Side-chain preferences of a nanobody designed against an inorganic diphosphatase

Our target is an inorganic diphosphatase from Terriglobia: MADLTTLPNQLDPSNSTCRAIIETPKGSRNKFDYDPDSNLFILAGLLPEGMMFPFDFGFIPSTHGEDGDPLDIMVLMDAPAHVGCLIDVRIIGIIEADQTQDGKTERNSRILGAAIHSYEHENLMTVSDVSKTLLSQVEEFFVSYNKQRGKRFRITDTGGPKKALRYLKKGIRAYQDAKK

Our starting binder is this nanobody: AVQLQASGGGFVQPGGSLRLSCAASGFVTIIVGIGWFRQAPGKEREFVSAIRWLAGHTLYADSVKGRFTISRDNSKNTVYLQMNSLRAEDTATYYCAALINFFKSLSVLKVYDYWGQGTQVTVSS

Predicted structure:
Amino acid sequence: MADLTTLPNQLDPSNSTCRAIIETPKGSRNKFDYDPDSNLFILAGLLPEGMMFPFDFGFIPSTHGEDGDPLDIMVLMDAPAHVGCLIDVRIIGIIEADQTQDGKTERNSRILGAAIHSYEHENLMTVSDVSKTLLSQVEEFFVSYNKQRGKRFRITDTGGPKKALRYLKKGIRAYQDAKK
Amino acid sequence: AVQLQASGGGFVQPGGSLRLSCAASGFVTIIVGIGWFRQAPGKEREFVSAIRWLAGHTLYADSVKGRFTISRDNSKNTVYLQMNSLRAEDTATYYCAALINFFKSLSVLKVYDYWGQGTQVTVSS
Repeated sequence: MADLTTLPNQLDPSNSTCRAIIETPKGSRNKFDYDPDSNLFILAGLLPEGMMFPFDFGFIPSTHGEDGDPLDIMVLMDAPAHVGCLIDVRIIGIIEADQTQDGKTERNSRILGAAIHSYEHENLMTVSDVSKTLLSQVEEFFVSYNKQRGKRFRITDTGGPKKALRYLKKGIRAYQDAKK
Repeated sequence: AVQLQASGGGFVQPGGSLRLSCAASGFVTIIVGIGWFRQAPGKEREFVSAIRWLAGHTLYADSVKGRFTISRDNSKNTVYLQMNSLRAEDTATYYCAALINFFKSLSVLKVYDYWGQGTQVTVSS
């Protein structure tokens, strides 16, 4: 059985598209993570009552982030995918955020994409096309989650597809270097 | 806040065994996982093993796979590290830590939010 993290991401820089594996569907209170060692999706955590993911969440295969795990992606879809689904996505941007506790700040970057086969999101080409309401819901989700853990979360910047592609290509290079 | 109490260290001969304990208290409901890390004198702290709080899924560094077993006791909010077939290179101060952000990897030291005090493990030849 193949390790899903090693699948081709099929990045096409000319139209900013790639593939993603969905770990956690929109609306889920459970967070699911792919475990390559067991080749299973496992329960990684649980949101408090009344909270749910406002987007489908997963990873881009054949990439490495700073922690050696594949890069995360938030996917806008008309309806939630099932856990483990492979989705063709258009990369529309990158969300930069800071998490602060006791004066110590960490930066996090997350790619934002839209499912290619989406009626509701077919016109989204860049993060500036995303409604203020939707971006606010994304921020409020992370703010609420982090507040319970004693951390302040704030989106500090958003970038378009070119910035997201630079970040993704860095992750692809890191993956390729780790394979040597 | 989460408080962690590590215990169970000691002196042991090569090939021997020890069991470390990490007792969690405070707001334990925010814990995503517990990790064990170790630091030998003059070396950087390194990942040993971790366990997810809810699912009980386990991770091991390659250097300890097959020799160490991590487990949890739900009733005591306590995580154990059973260390078997100990070697001189296992000598270190062992630290337990709590991860509270489920968007972060259990094997990455810098993302852990709460740390217990260390417990010394010495494997003497």

Numbering runs sequentially along each chain and follows no antibody scheme. Nothing here is measured: every structure and binding effect is a computed prediction.

The site spans strands, loops and a helix. The nanobody's CDR2 loop lies against target residues D33, D35 and I42 to L46. Its CDR3 reaches into a pocket lined by the target's K31, F53, F57, F141, F142 and Y145, and forms salt bridges with the target's E66 and K151. Each round makes one mutation in the best design so far and is judged against that design.

We begin with Y114H in CDR3, and predicted binding is reduced. The tyrosine only grazes target residues Q101 and R149, yet the histidine variant cannot be placed reliably on the target. Such light contacts do not explain the loss. Y114 stays.

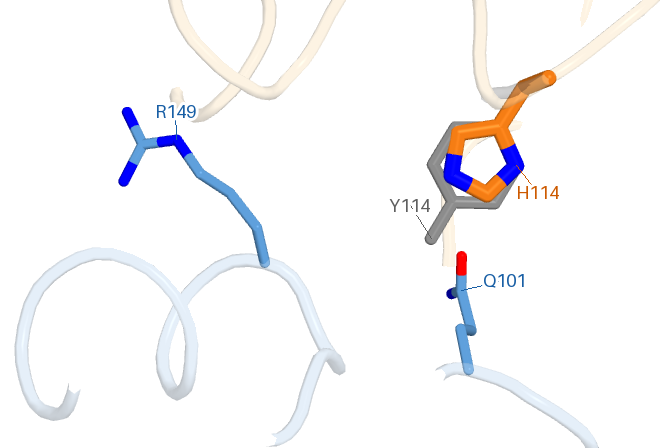
Y114H is laid onto the earlier design's pose, with the old side chain gray, the new one orange and target residues Q101 and R149 blue. Here and below, any dashes link polar atoms that lie close in one sampled model; the text goes by what most predictions agree on, which may be fewer bonds.

Next is A55E in CDR2, which is computed to be strongly unfavorable. Alanine rests against the target's L43, whereas the glutamate variant has no dependable binding pose. A long, charged side chain probably suits this nonpolar spot poorly, and we keep alanine.

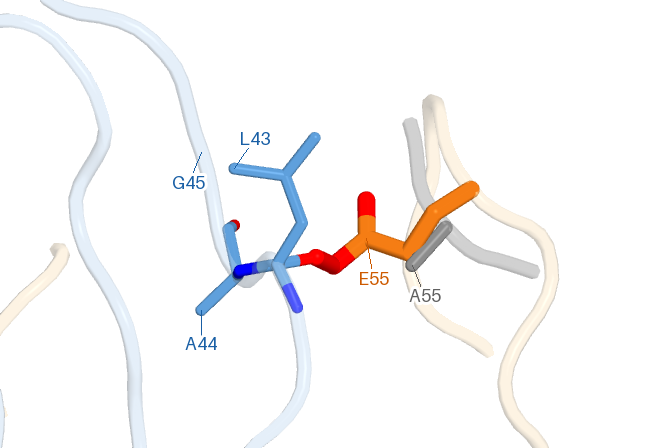
A55E is shown with target residues L43, A44 and G45.

With F102M in CDR3, computed binding goes up. Methionine preserves the backbone hydrogen bonds to target residues K31 and Y145 and trades contact with F53 for L46. The binder's K104 also gains a salt bridge to the target's E106. A flexible hydrophobic chain may follow this surface better than a rigid ring. M102 is carried forward.

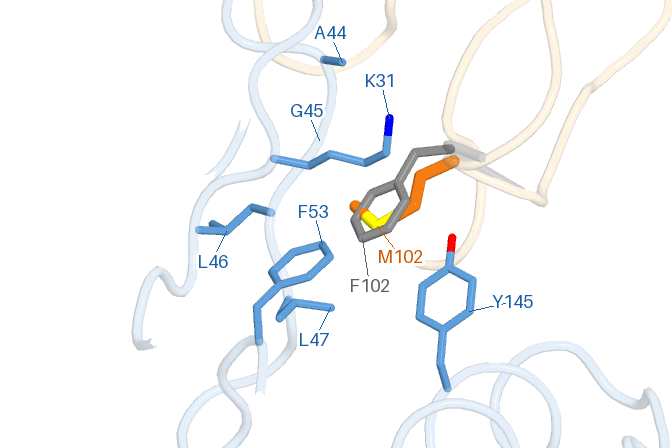
F102M appears among target residues including K31, L46, F53 and Y145.

Round four brings R52Y in CDR2, and predicted binding is improved. Arginine's salt bridge to the target's D33 becomes a hydrogen bond, and tyrosine lies against D33 as well as I42 and A44. Elsewhere, binder L54 meets target L43, and the binder's framework K65 pairs with target D37. Ring packing plus a polar tip seems to outweigh the lost charge pair, and Y52 joins the best design so far.

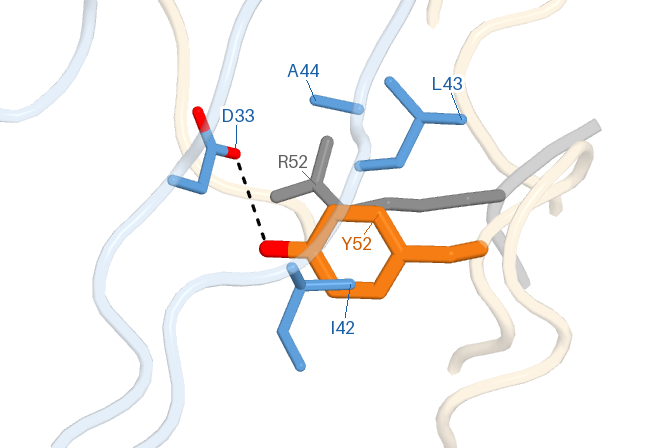
R52Y is drawn beside target residues D33, I42, L43 and A44.

With A55D, the modelled interface deteriorates. Aspartate touches the target's I42 in place of L43. As with glutamate, the likely cost is a carboxylate beside hydrophobic side chains that cannot replace the water around it. A55 remains.

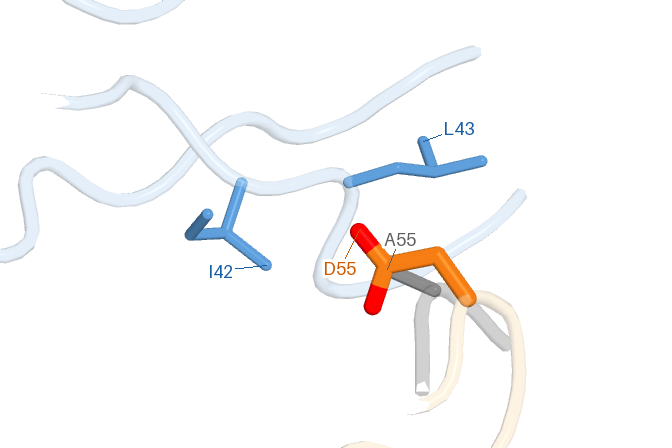
A55D is shown with target residues I42 and L43.

F103W, in CDR3, is computed to be unfavorable. Phenylalanine sits among target residues K31, F53, F57, F141, F142 and Y145, and tryptophan keeps all but F57. Binder residues K104 and S105 gain polar contacts, but the binder's Y52 loses its hydrogen bond and K65 its salt bridge. The larger ring may shift how the nanobody sits, and we keep F103.

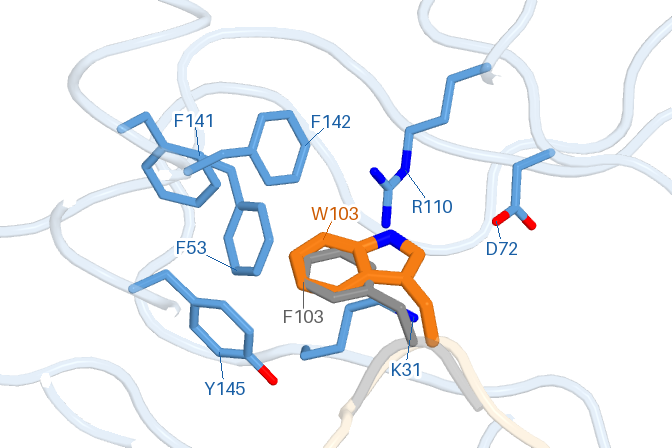
F103W appears among target residues including F53, F141, F142 and Y145.

At the same position we try F103E, and computed binding goes down sharply. Of the old packing partners, only the target's F57 and Y145 remain. Glutamate forms a salt bridge with target R110 but also approaches the negative charge of target D72. The new ion pair apparently cannot pay for that repulsion and the lost aromatic packing. Phenylalanine stays.

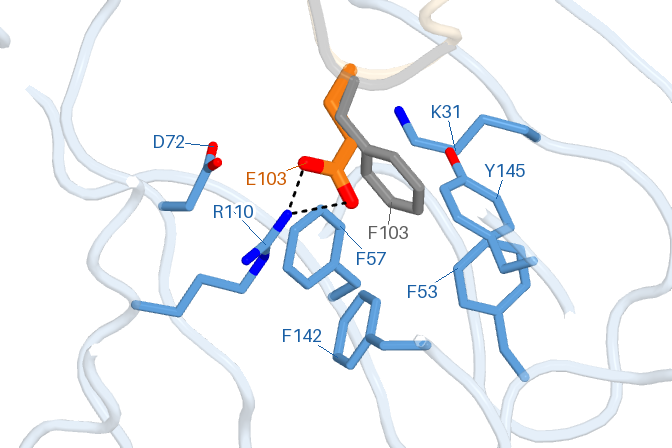
F103E is drawn with target residues including F57, D72, R110 and Y145.

Round eight is D113Y in CDR3, and predicted binding is greatly reduced. Aspartate forms a salt bridge with the target's K151, which neutral tyrosine cannot do, and the variant's placement becomes uncertain. This suggests that the charge pair helps anchor the loop. We retain D113.

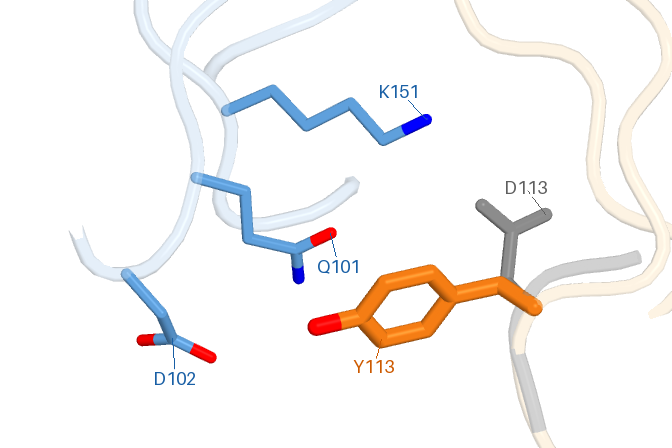
D113Y is laid onto the earlier design's pose near target residues Q101, D102 and K151.

T58A, in CDR2, is computed to be favorable. Neither side chain keeps a steady contact with the target. Over in CDR3, however, S105 gains a hydrogen bond to target D69, and K110 regains its starting salt bridge to target E66. The effect is presumably indirect, and the contacts do not tell us how it arises. A58 is carried forward.

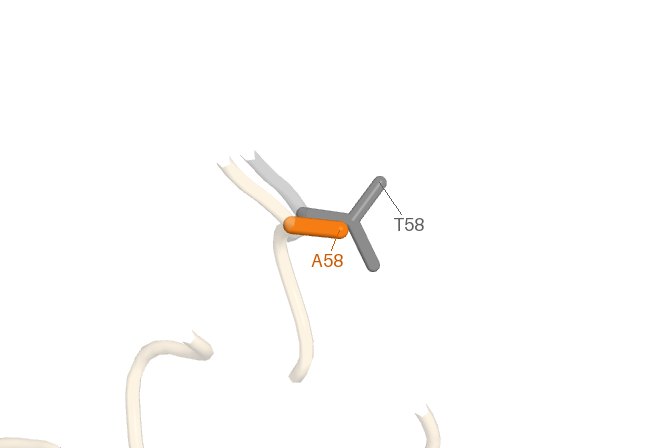
T58A is shown with no target residue close enough to draw.

With Y52M, computed binding goes down. Methionine still touches the target's I42 but gives up A44 and all contact with D33, including the hydrogen bond. Hydrophobic bulk alone seems insufficient here, and Y52 stays.

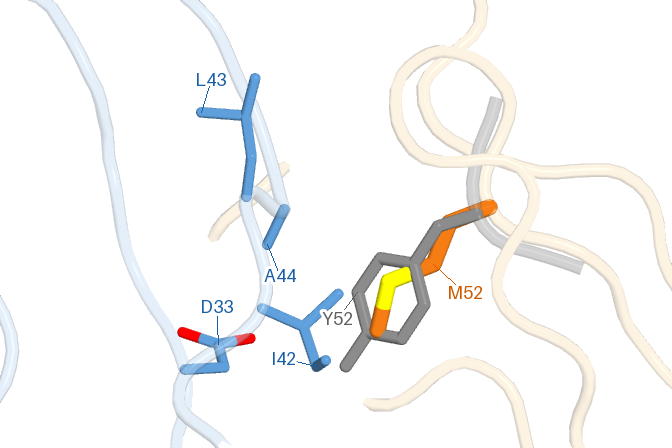
Y52M appears beside target residues D33, I42, L43 and A44.

Then comes Y52N, and predicted binding is reduced. Asparagine rests against the target's A44 and hydrogen-bonds to its backbone, but loses D33 and I42. It is probably too short to span the patch covered by tyrosine, which we keep.

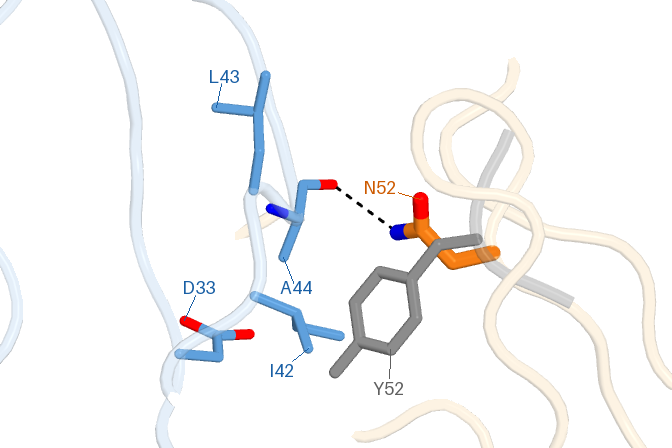
Y52N is drawn with target residues D33, I42, L43 and A44.

In CDR1 we try V32W, and the modelled interface deteriorates. Valine only brushes target residues A44 and Y145, while tryptophan presses against K31, A44 and G45. Neighboring contacts rearrange: some are added, but binder L54 loses target L43 and binder M102 loses target G45. The big ring may crowd residues that are already well placed. V32 remains.

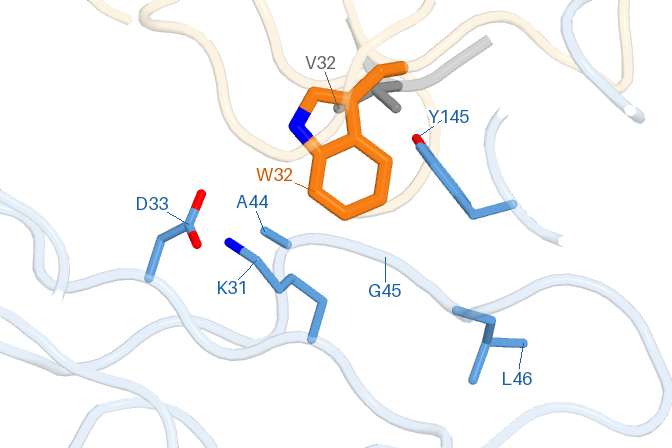
V32W is shown with target residues including K31, A44, G45 and Y145.

Round thirteen, A55V, leaves predicted binding essentially unchanged. Valine leans on the target's L43 just as alanine does, so the trouble with the acidic variants looks more like charge than size alone. The best design so far keeps alanine.

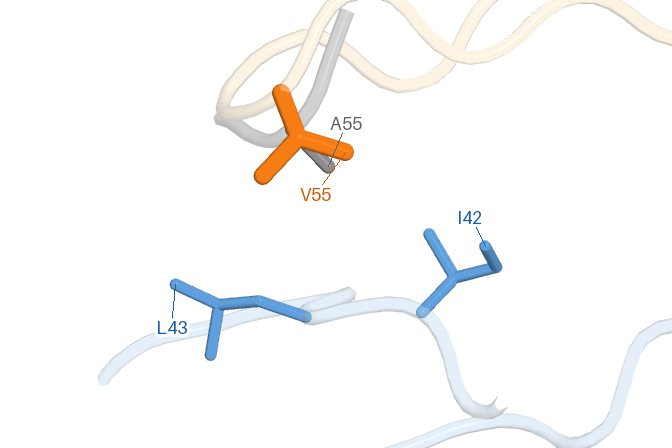
A55V appears next to target residues I42 and L43.

With N101D in CDR3, computed binding goes up. Asparagine only skims target residues Q99 and Y145, whereas aspartate makes a hydrogen bond to Q99. The two are nearly the same shape, so the gain plausibly comes from the carboxylate being a stronger acceptor. D101 is carried forward.

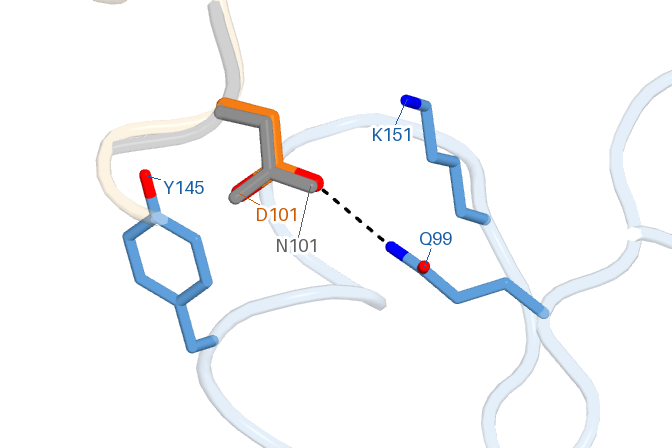
N101D is drawn with target residues Q99, Y145 and K151.

After Y114F, predicted binding is about the same. Both rings make only glancing contact with the target's Q101. The hydroxyl appears dispensable, although the histidine result hints that a smaller, more polar ring is less welcome. Y114 stays.

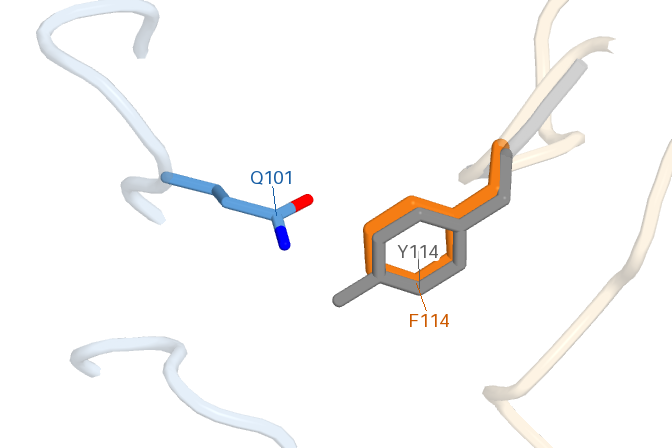
Y114F is shown beside target residue Q101.

D101E is computed to be unfavorable. Glutamate keeps the hydrogen bond to the target's Q99 and adds packing and a salt bridge with its K151, so the contacts do not explain the result. Holding a longer, more flexible chain in place may carry a cost. We keep D101.

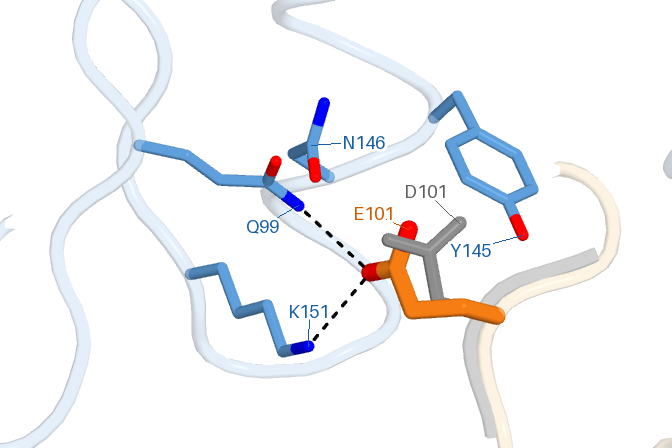
D101E appears with target residues Q99, Y145, N146 and K151.

With F103M, predicted binding is reduced. Methionine stays in the pocket but loses the target's F57 and F142, and backbone hydrogen bonds from binder I100 to target Y145 and from binder M102 to target K31 disappear. A slimmer chain probably fills the pocket and braces the loop less well. F103 is retained.

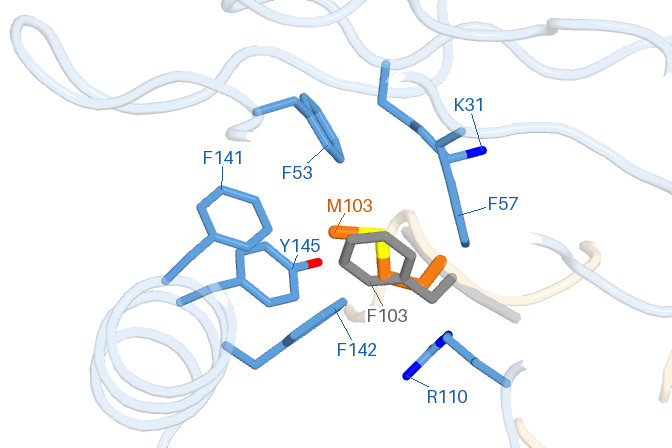
F103M is drawn among target residues including K31, F57, F142 and Y145.

The best design overall combines R52Y, T58A, N101D and F102M. Its predicted binding is far better than the starting nanobody's, and its interface is modelled with confidence. Here is its sequence: AVQLQASGGGFVQPGGSLRLSCAASGFVTIIVGIGWFRQAPGKEREFVSAIYWLAGHALYADSVKGRFTISRDNSKNTVYLQMNSLRAEDTATYYCAALIDMFKSLSVLKVYDYWGQGTQVTVSS

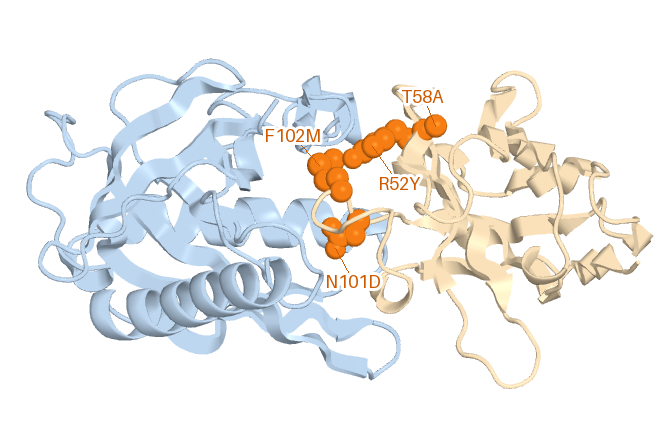
The whole final complex has the target in pale blue, the binder in pale orange and the side chains that differ from the start as orange spheres.

So what does this target want from a binder? In CDR3, the predictions favor phenylalanine at 103 for the aromatic pocket, flexible methionine at 102, and aspartates at 101 and 113 facing the target's Q99 and K151. In CDR2, they favor tyrosine at 52, which both packs and hydrogen-bonds, a small nonpolar residue at 55, and alanine over threonine at 58. The binder's L54, H57, K65, I100, K104, S105, V108 and K110 complete the modelled interface, though no round tests them.

The predictions argue against acids at binder position 55, methionine or asparagine at 52, tryptophan at 32, tyrosine at 113, histidine at 114, a longer acid at 101, and a larger, slimmer or acidic replacement at 103. Across this site, they favor a side chain that fits its patch and preserves its neighbors' contacts over one that simply adds contacts of its own.